# Mutating a minibinder against a tautomerase family protein

Target, a tautomerase family protein: MPLISISLRKGTTPEYRRLVSEALHASMVDVLKIPRDDQFHVFHEVTDDNFVMQPVVFGIPRSRRTLFIQLSFNRRGAGQKAELFRTIVDNLRQRAGVPEEDVMLVAFETARENWWAAGRVVDPATGYDERMTDVPDLPDVPADPGR

Starting minibinder: GKKKFEYTEFDFGAADSAAEADSIADEIVSQLKDVAGAEEIREIIRDFLNGKISVEEADEKLEEVRKENGSDIRAVALIAFDDEYVLIFIREID

Structure prediction before any mutation:
Amino acid sequence: MPLISISLRKGTTPEYRRLVSEALHASMVDVLKIPRDDQFHVFHEVTDDNFVMQPVVFGIPRSRRTLFIQLSFNRRGAGQKAELFRTIVDNLRQRAGVPEEDVMLVAFETARENWWAAGRVVDPATGYDERMTDVPDLPDVPADPGR
Amino acid sequence: GKKKFEYTEFDFGAADSAAEADSIADEIVSQLKDVAGAEEIREIIRDFLNGKISVEEADEKLEEVRKENGSDIRAVALIAFDDEYVLIFIREID
Repeated sequence: MPLISISLRKGTTPEYRRLVSEALHASMVDVLKIPRDDQFHVFHEVTDDNFVMQPVVFGIPRSRRTLFIQLSFNRRGAGQKAELFRTIVDNLRQRAGVPEEDVMLVAFETARENWWAAGRVVDPATGYDERMTDVPDLPDVPADPGR
Repeated sequence: GKKKFEYTEFDFGAADSAAEADSIADEIVSQLKDVAGAEEIREIIRDFLNGKISVEEADEKLEEVRKENGSDIRAVALIAFDDEYVLIFIREID
């Protein structure tokens, strides 16, 4: 049950935002093996005065096309997350023309029971809901010490 | 999934005259010389720069060109940050 929030400068078009959303979702499906219909994306179009993003990060300049992307998903292994980030950046470049230096990603991992949708808490044993018709096999994930 | 893509972007600004709009559109099309639909793209950019269509209308028309030429055009999109514009063009290569 991933949620993606995309903050970007106001001035993009619906077609551009669709390209960004599709690139992100393809990456989530390919790496995290989520169901194809598990797409929950919110775009935050932000005016210049409300989008304070440093033009240089680690000595690398960024443009007005900076995307700040916040990913919420159930806990995954560090190697899978590294693969996810690389895949997202590559897909954004290839499918939406977003330069690598304009992508900023943050992952917020959740316990499985921290999701409420369609009248229920998500099943903590599976990370999905029994009413789903297209549930992939569960990947191995590291145990959360606080679970 | 080992498809390769070539992306091109065109950074341009507002036109102060119809002649400047023509010049900008011609420059963009000159870099798309072997693309089916390049003439339609030229006309859309000209109309946008001349104020005949909005950025949203231009984006919509560019998507129509992409659909008609999907074997050549993977994606096309327009971004407008004030008077700074970017046309993103992506084609699939072998």

Every structure and outcome here is a computed prediction, with no lab measurement behind it.

## Trial 1: Val55Gln, Asp59Thr, Arg74Tyr, Ala77Trp

The starting binder is the reference, the design to beat. Its Val55 grazes target Thr13, Asp59 hydrogen-bonds to target Thr13 and Glu15, Arg74 sits near target Arg95, and Ala77 rests on target Tyr16.

The modelled interaction gets weaker, with no reliable pose. Tryptophan may crowd alanine's spot, but any of the four mutations could be responsible.

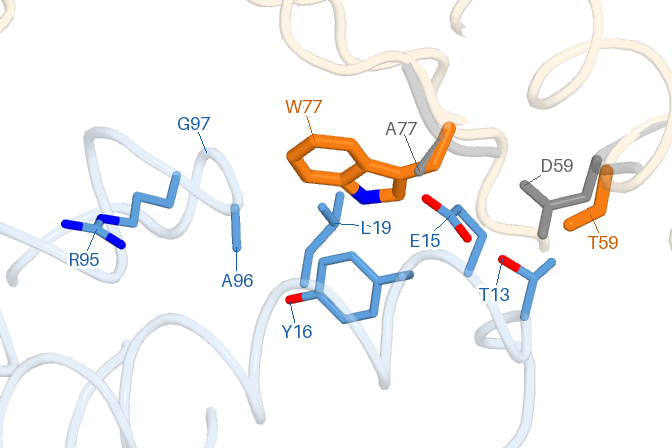
Ala77Trp and Asp59Thr, overlaid on the reference pose near target Thr13, Glu15 and Tyr16, with old side chains gray, new ones orange and target residues blue. Each close-up shows one of several predicted models, with close polar atoms joined by dashes; the text goes by what most predictions agree on, which may be fewer bonds.

## Trial 2: Phe5Tyr, Ile90Arg

Binder Phe5 brushes target Gln94, while Ile90 lies against target Arg95 and Ala96.

The pair is predicted to diminish binding, so the reference stays. Without a trustworthy pose, the cause is unclear.

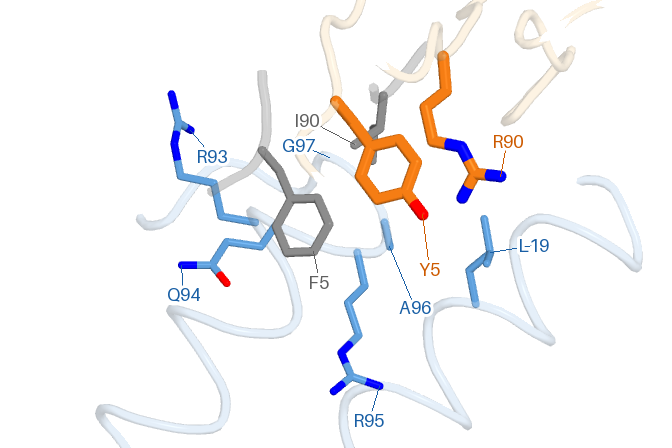
Ile90Arg and Phe5Tyr near target Gln94, Arg95 and Ala96.

## Trial 3: Asp59Glu, Ala75Arg, Asp82Ser

Binder Asp59 hydrogen-bonds to target Thr13, Ala75 touches target Leu19, and loop residue Asp82 forms a salt bridge with target Arg64.

Modelled binding weakens, and the complex is uncertain. Serine cannot keep the salt bridge, and arginine may be too large beside target Leu19.

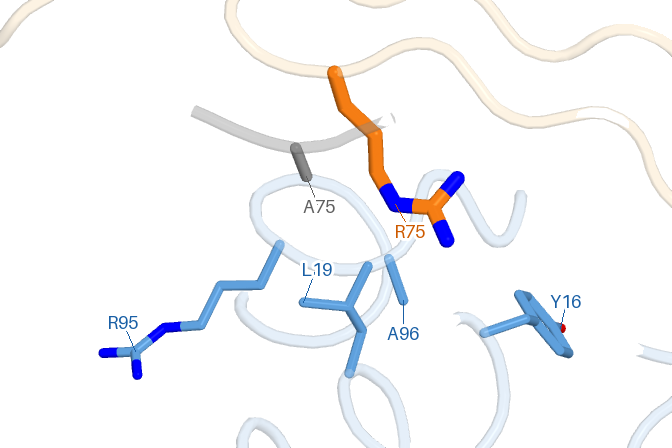
Ala75Arg beside target Tyr16 and Leu19.

## Trial 4: Arg74Lys, Asp82Glu

Both original binder residues sit near like charges: Arg74 by target Arg95, and Asp82 by target Asp48, although it also pairs with target Arg64.

Despite preserving charge, these mutations weaken the modelled interaction. No dependable pose emerges to explain why.

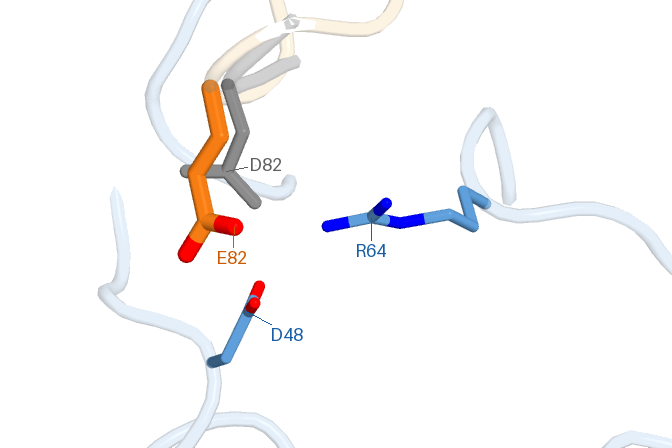
Asp82Glu with target Asp48 and Arg64.

## Trial 5: Val55Thr, Phe81Glu, Glu84Tyr

Binder Val55 skims target Thr13. Phe81, on the second strand, contacts target Arg9 through Thr12 plus Arg64 and Arg65, and Glu84 pairs with target Arg64.

The prediction is diminished binding, without a settled pose. Losing a broadly engaged ring and a salt bridge together is a plausible cause.

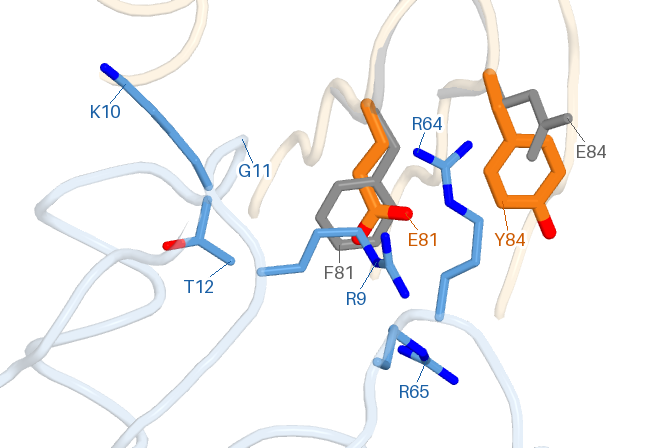
Phe81Glu and Glu84Tyr, overlaid on the reference pose near target Arg9, Arg64 and Arg65.

## Trial 6: Glu9Thr, Ile79Leu

Binder Glu9 forms a salt bridge with target Arg65, and Ile79 nestles against target Thr12, Tyr16 and Arg65.

Predicted binding is essentially unchanged, and the reference stays. Thr9 only grazes target Arg65 and Gly97, while Leu79 still meets target Thr12 and Tyr16. The salt bridge seems dispensable, unless leucine offsets its loss.

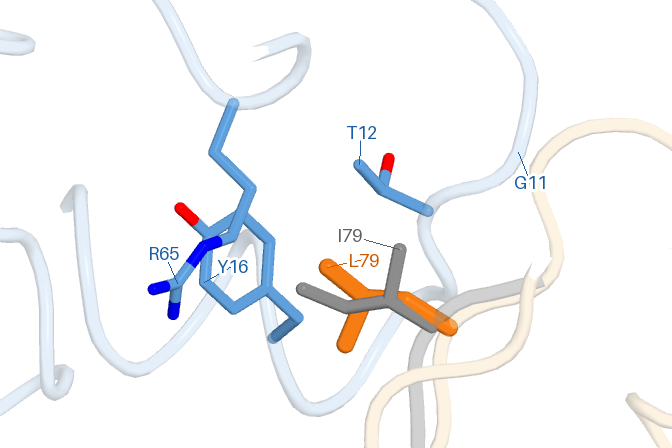
Ile79Leu among target Thr12, Tyr16 and Arg65.

## Trial 7: Asp82Tyr

Binder Asp82 lies near target Asp48 and pairs with target Arg64.

This mutation alone is predicted to diminish binding, leaving no credible pose. A bulky, neutral ring probably suits this charged patch less well than an acid.

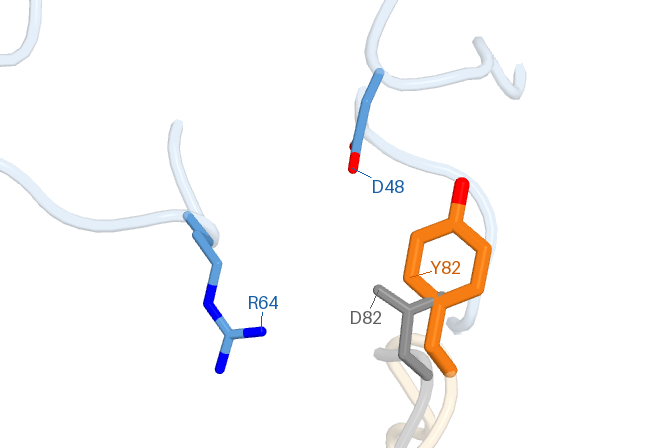
Asp82Tyr with target Asp48 and Arg64.

## Trial 8: Ala75Val, Glu84Ser

Binder Ala75 touches target Leu19, and Glu84, on the third strand, pairs with target Arg64.

Again the modelled interaction gets weaker and the pose is unresolved. Added bulk at 75 or lost charge at 84 could account for it.

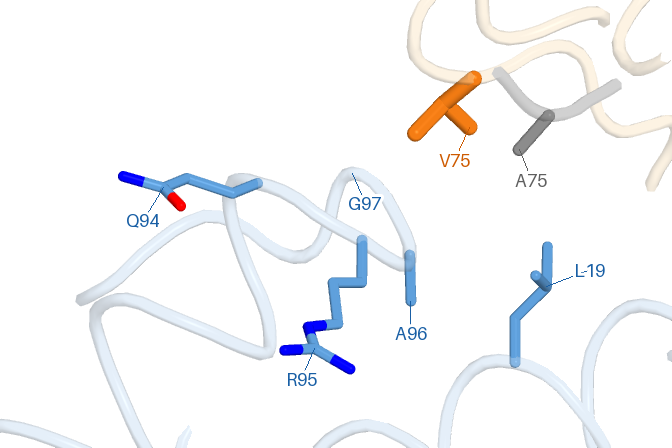
Ala75Val near target Leu19 and Ala96.

## Trial 9: Lys4Glu, Tyr7Ile, Ile90Arg

Binder Lys4 has no steady contact, Tyr7 brushes target Arg93 and Gly97, and Ile90 rests on target Arg95 and Ala96.

The combination is predicted to boost binding and becomes the reference. Glu4 also lacks steady contact, but Ile7 settles against target Gln94. Arg90 forms a salt bridge with target Glu22 and hydrogen-bonds to the target's Arg95 backbone. Its reach and charge probably help, though trial 2 suggests that depends on the accompanying mutations.

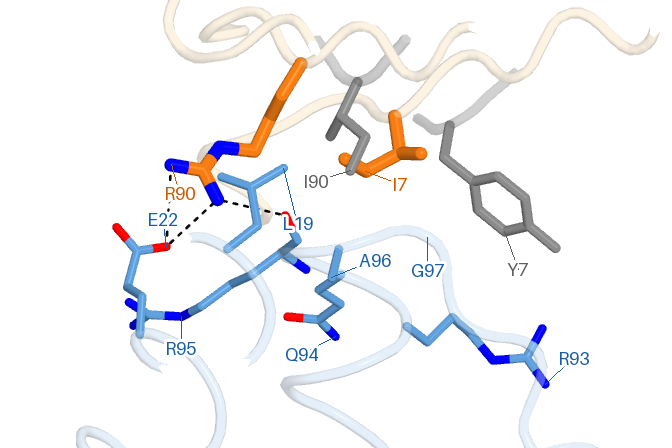
Ile90Arg and Tyr7Ile with target Glu22, Gln94 and Arg95.

## Trial 10: Glu9Ala, Glu63Thr, Arg74Leu, Leu78Lys

Binder Glu9 contacts target Arg65 and Gly97, Glu63 sits near target Glu15, and Arg74 now has no steady partner. Leu78's backbone hydrogen-bonds to target Thr13.

The modelled interaction gets much weaker, with no reliable pose. Lysine might disturb the strand carrying that backbone bond, but the mutations cannot be separated.

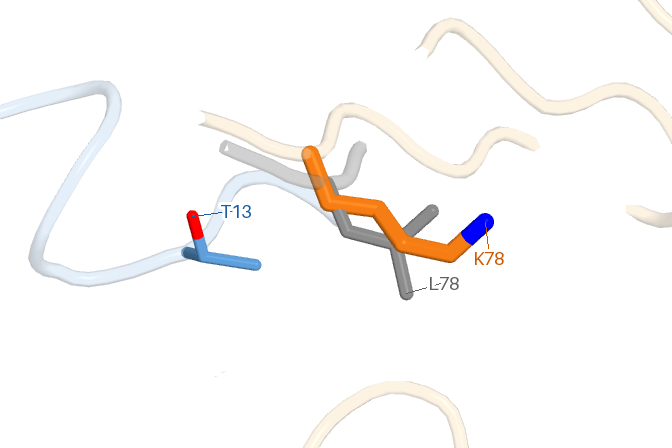
Leu78Lys beside target Thr13.

## Trial 11: Asp59Gln, Ala75Met

On the third helix, binder Asp59 hydrogen-bonds to target Thr13. Ala75 touches target Leu19.

Predicted binding diminishes. Gln59 loses the hydrogen bond. Met75 reaches target Tyr16, Leu19 and Ala96, but binder Ala77 loses contact with target Glu15 and Tyr16, suggesting that methionine props the strand away.

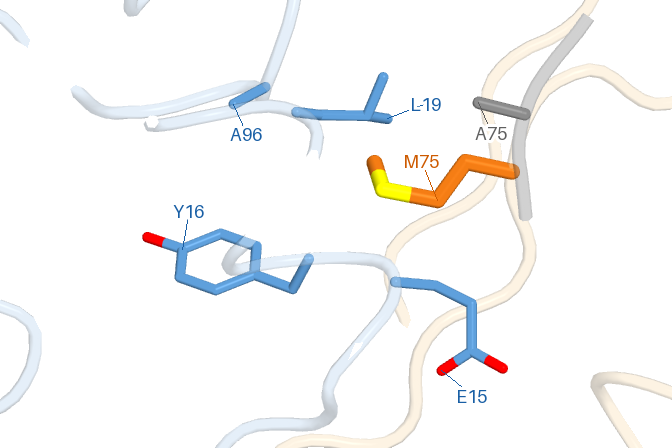
Ala75Met among target Tyr16, Leu19 and Ala96.

## Trial 12: Phe5Tyr, Val86Ile

Binder Phe5 and Val86 only graze target Gln94 and Arg65, respectively.

The modelled interaction gets stronger, making this the reference. Tyr5 lies against target Arg95 and Ile86 against target Arg65, although binder Ile79 and Phe81 lose contact with the latter. Binder Arg66 gains a salt bridge to target Glu15. The slightly larger side chains probably close gaps. Both trial 2 mutations are now present, underlining how much context matters.

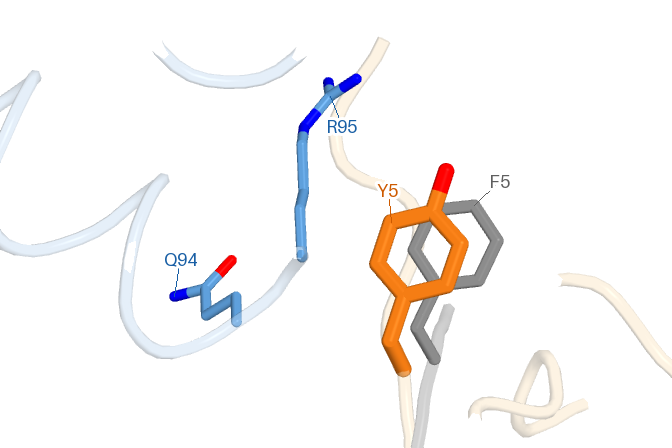
Phe5Tyr beside target Gln94 and Arg95.

## Trial 13: Ala77Gly, Phe81Leu, Arg90Asn

Binder Ala77 rests on target Glu15 and Tyr16, Phe81 spans target Arg9 through Thr12 and Arg64, and Arg90 engages target Glu22 and Arg95.

These mutations are predicted to diminish binding sharply, and the pose is uncertain. All three shrink contacting side chains, probably stripping support across the interface.

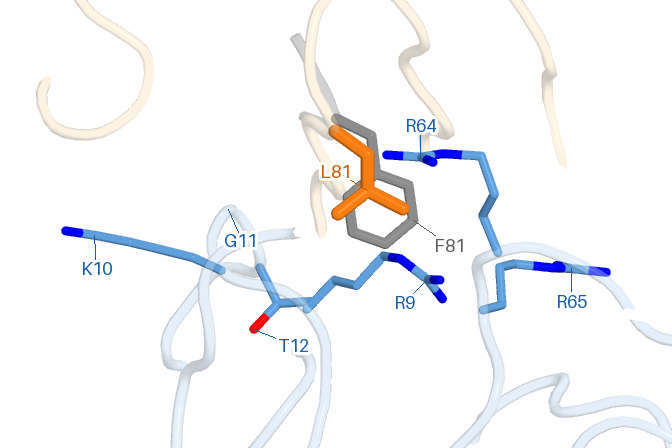
Phe81Leu near target Arg9, Lys10, Gly11 and Arg64.

## Trial 14: Asp11Glu, Ala80Ser

Binder Asp11 has no steady contact, and Ala80 shares a backbone hydrogen bond with target Gly11.

Modelled binding holds about level, so the reference stays. Glu11 gains no partner, and Ser80 keeps the bond, presumably because it needs only main-chain atoms.

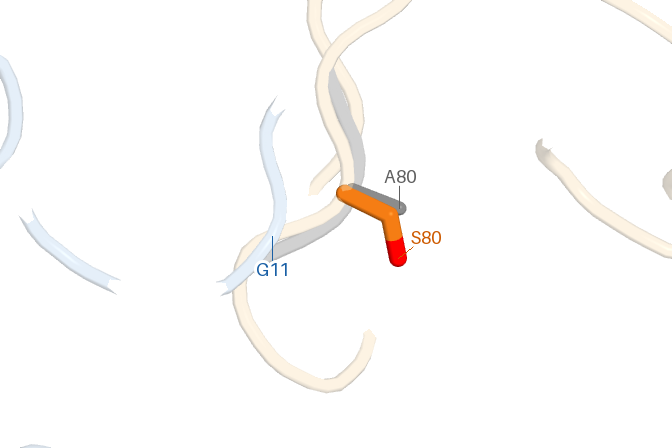
Ala80Ser beside target Gly11.

## Trial 15: Arg74Ser, Ala75Gly, Ile79Leu, Asp82Glu

Binder Arg74 skims target Arg18, Ala75 touches target Leu19, and Ile79 meets target Thr12 and Tyr16. Asp82 pairs with target Arg9 and Arg64.

Together they are predicted to boost binding, and all four enter the reference. Ser74 makes a backbone hydrogen bond with target Arg18, Gly75 grazes target Arg18 and Leu19, Leu79 keeps target Tyr16, and Glu82 lacks both salt bridges. Binder Asp59, Glu63 and Arg66 gain packing against target Glu15 or Arg18. Smaller residues at 74 and 75 may allow a closer approach, though neither is tested alone.

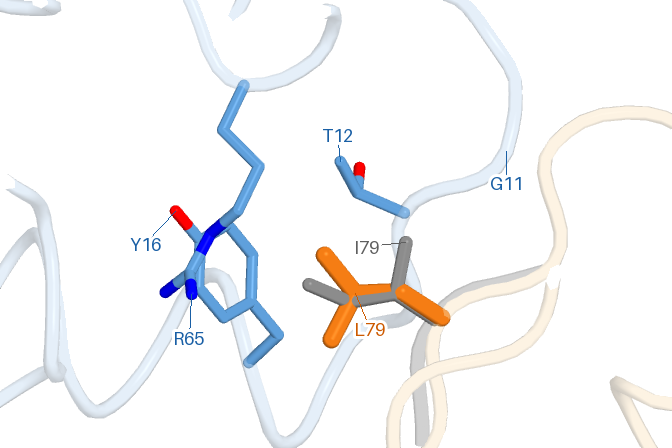
Ile79Leu near target Thr12 and Tyr16.

## Trial 16: Val55Leu

Binder Val55, on the third helix, makes only glancing contact with target Thr13.

The modelled interaction gets stronger, and the mutation is kept. Leu55 sits against target Thr13, probably because its longer nonpolar side chain bridges the gap.

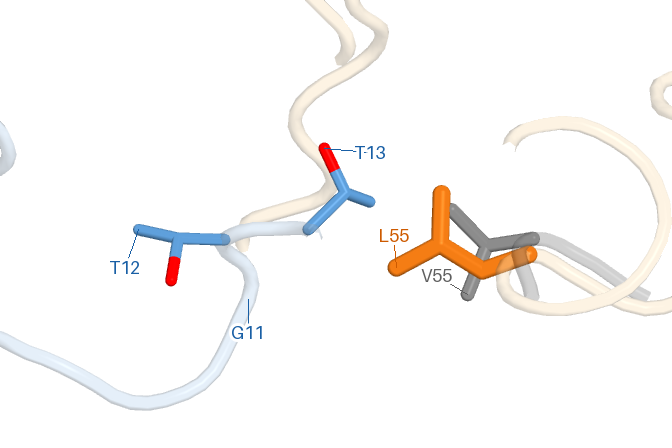
Val55Leu near target Gly11, Thr12 and Thr13.

## What the target wants

The best design combines trials 9, 12, 15 and 16. It has a confidently modelled interface and is predicted to bind far better than the start.

Final minibinder: GKKEYEITEFDFGAADSAAEADSIADEIVSQLKDVAGAEEIREIIRDFLNGKISLEEADEKLEEVRKENGSDISGVALLAFEDEYILIFRREID

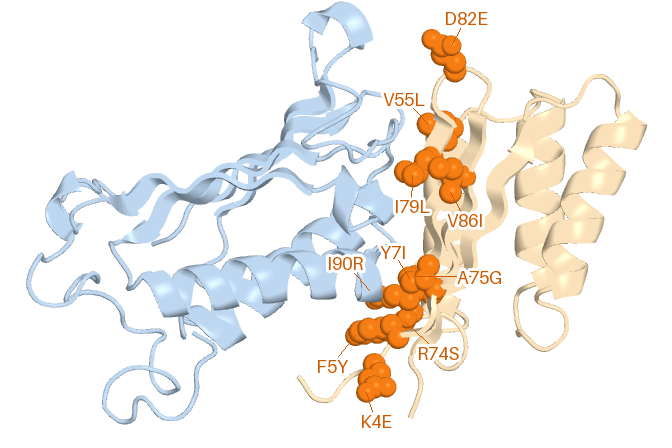
The final complex, with the target pale blue, the binder pale orange and changed side chains as orange spheres.

The predictions favor a close-fitting second strand, with backbone hydrogen bonds from binder positions 74, 78 and 80 to target Arg18, Thr13 and Gly11. They favor small residues at 74 and 75, Ala77 and aliphatic residues at 79 and 88 against target Tyr16, and Phe81 across the target's Arg9 to Gly11.

Around that strand, they favor binder Leu55 and Asp59 at target Thr13, Arg66 at target Glu15, Arg90 at target Glu22, and an acid at 82 near target Arg64, a salt bridge that returns in the final model. Binder Ile7, Tyr5 and Ile86 cover target Gln94, Arg95 and Arg65, respectively.

The predictions disfavor tyrosine at binder position 82. Variants that enlarge Ala75 or replace Asp59, Ala77, Phe81 or Glu84 also fare worse, though always alongside other mutations. Only Val55Leu and Asp82Tyr are tested alone, so the other preferences are more tentative.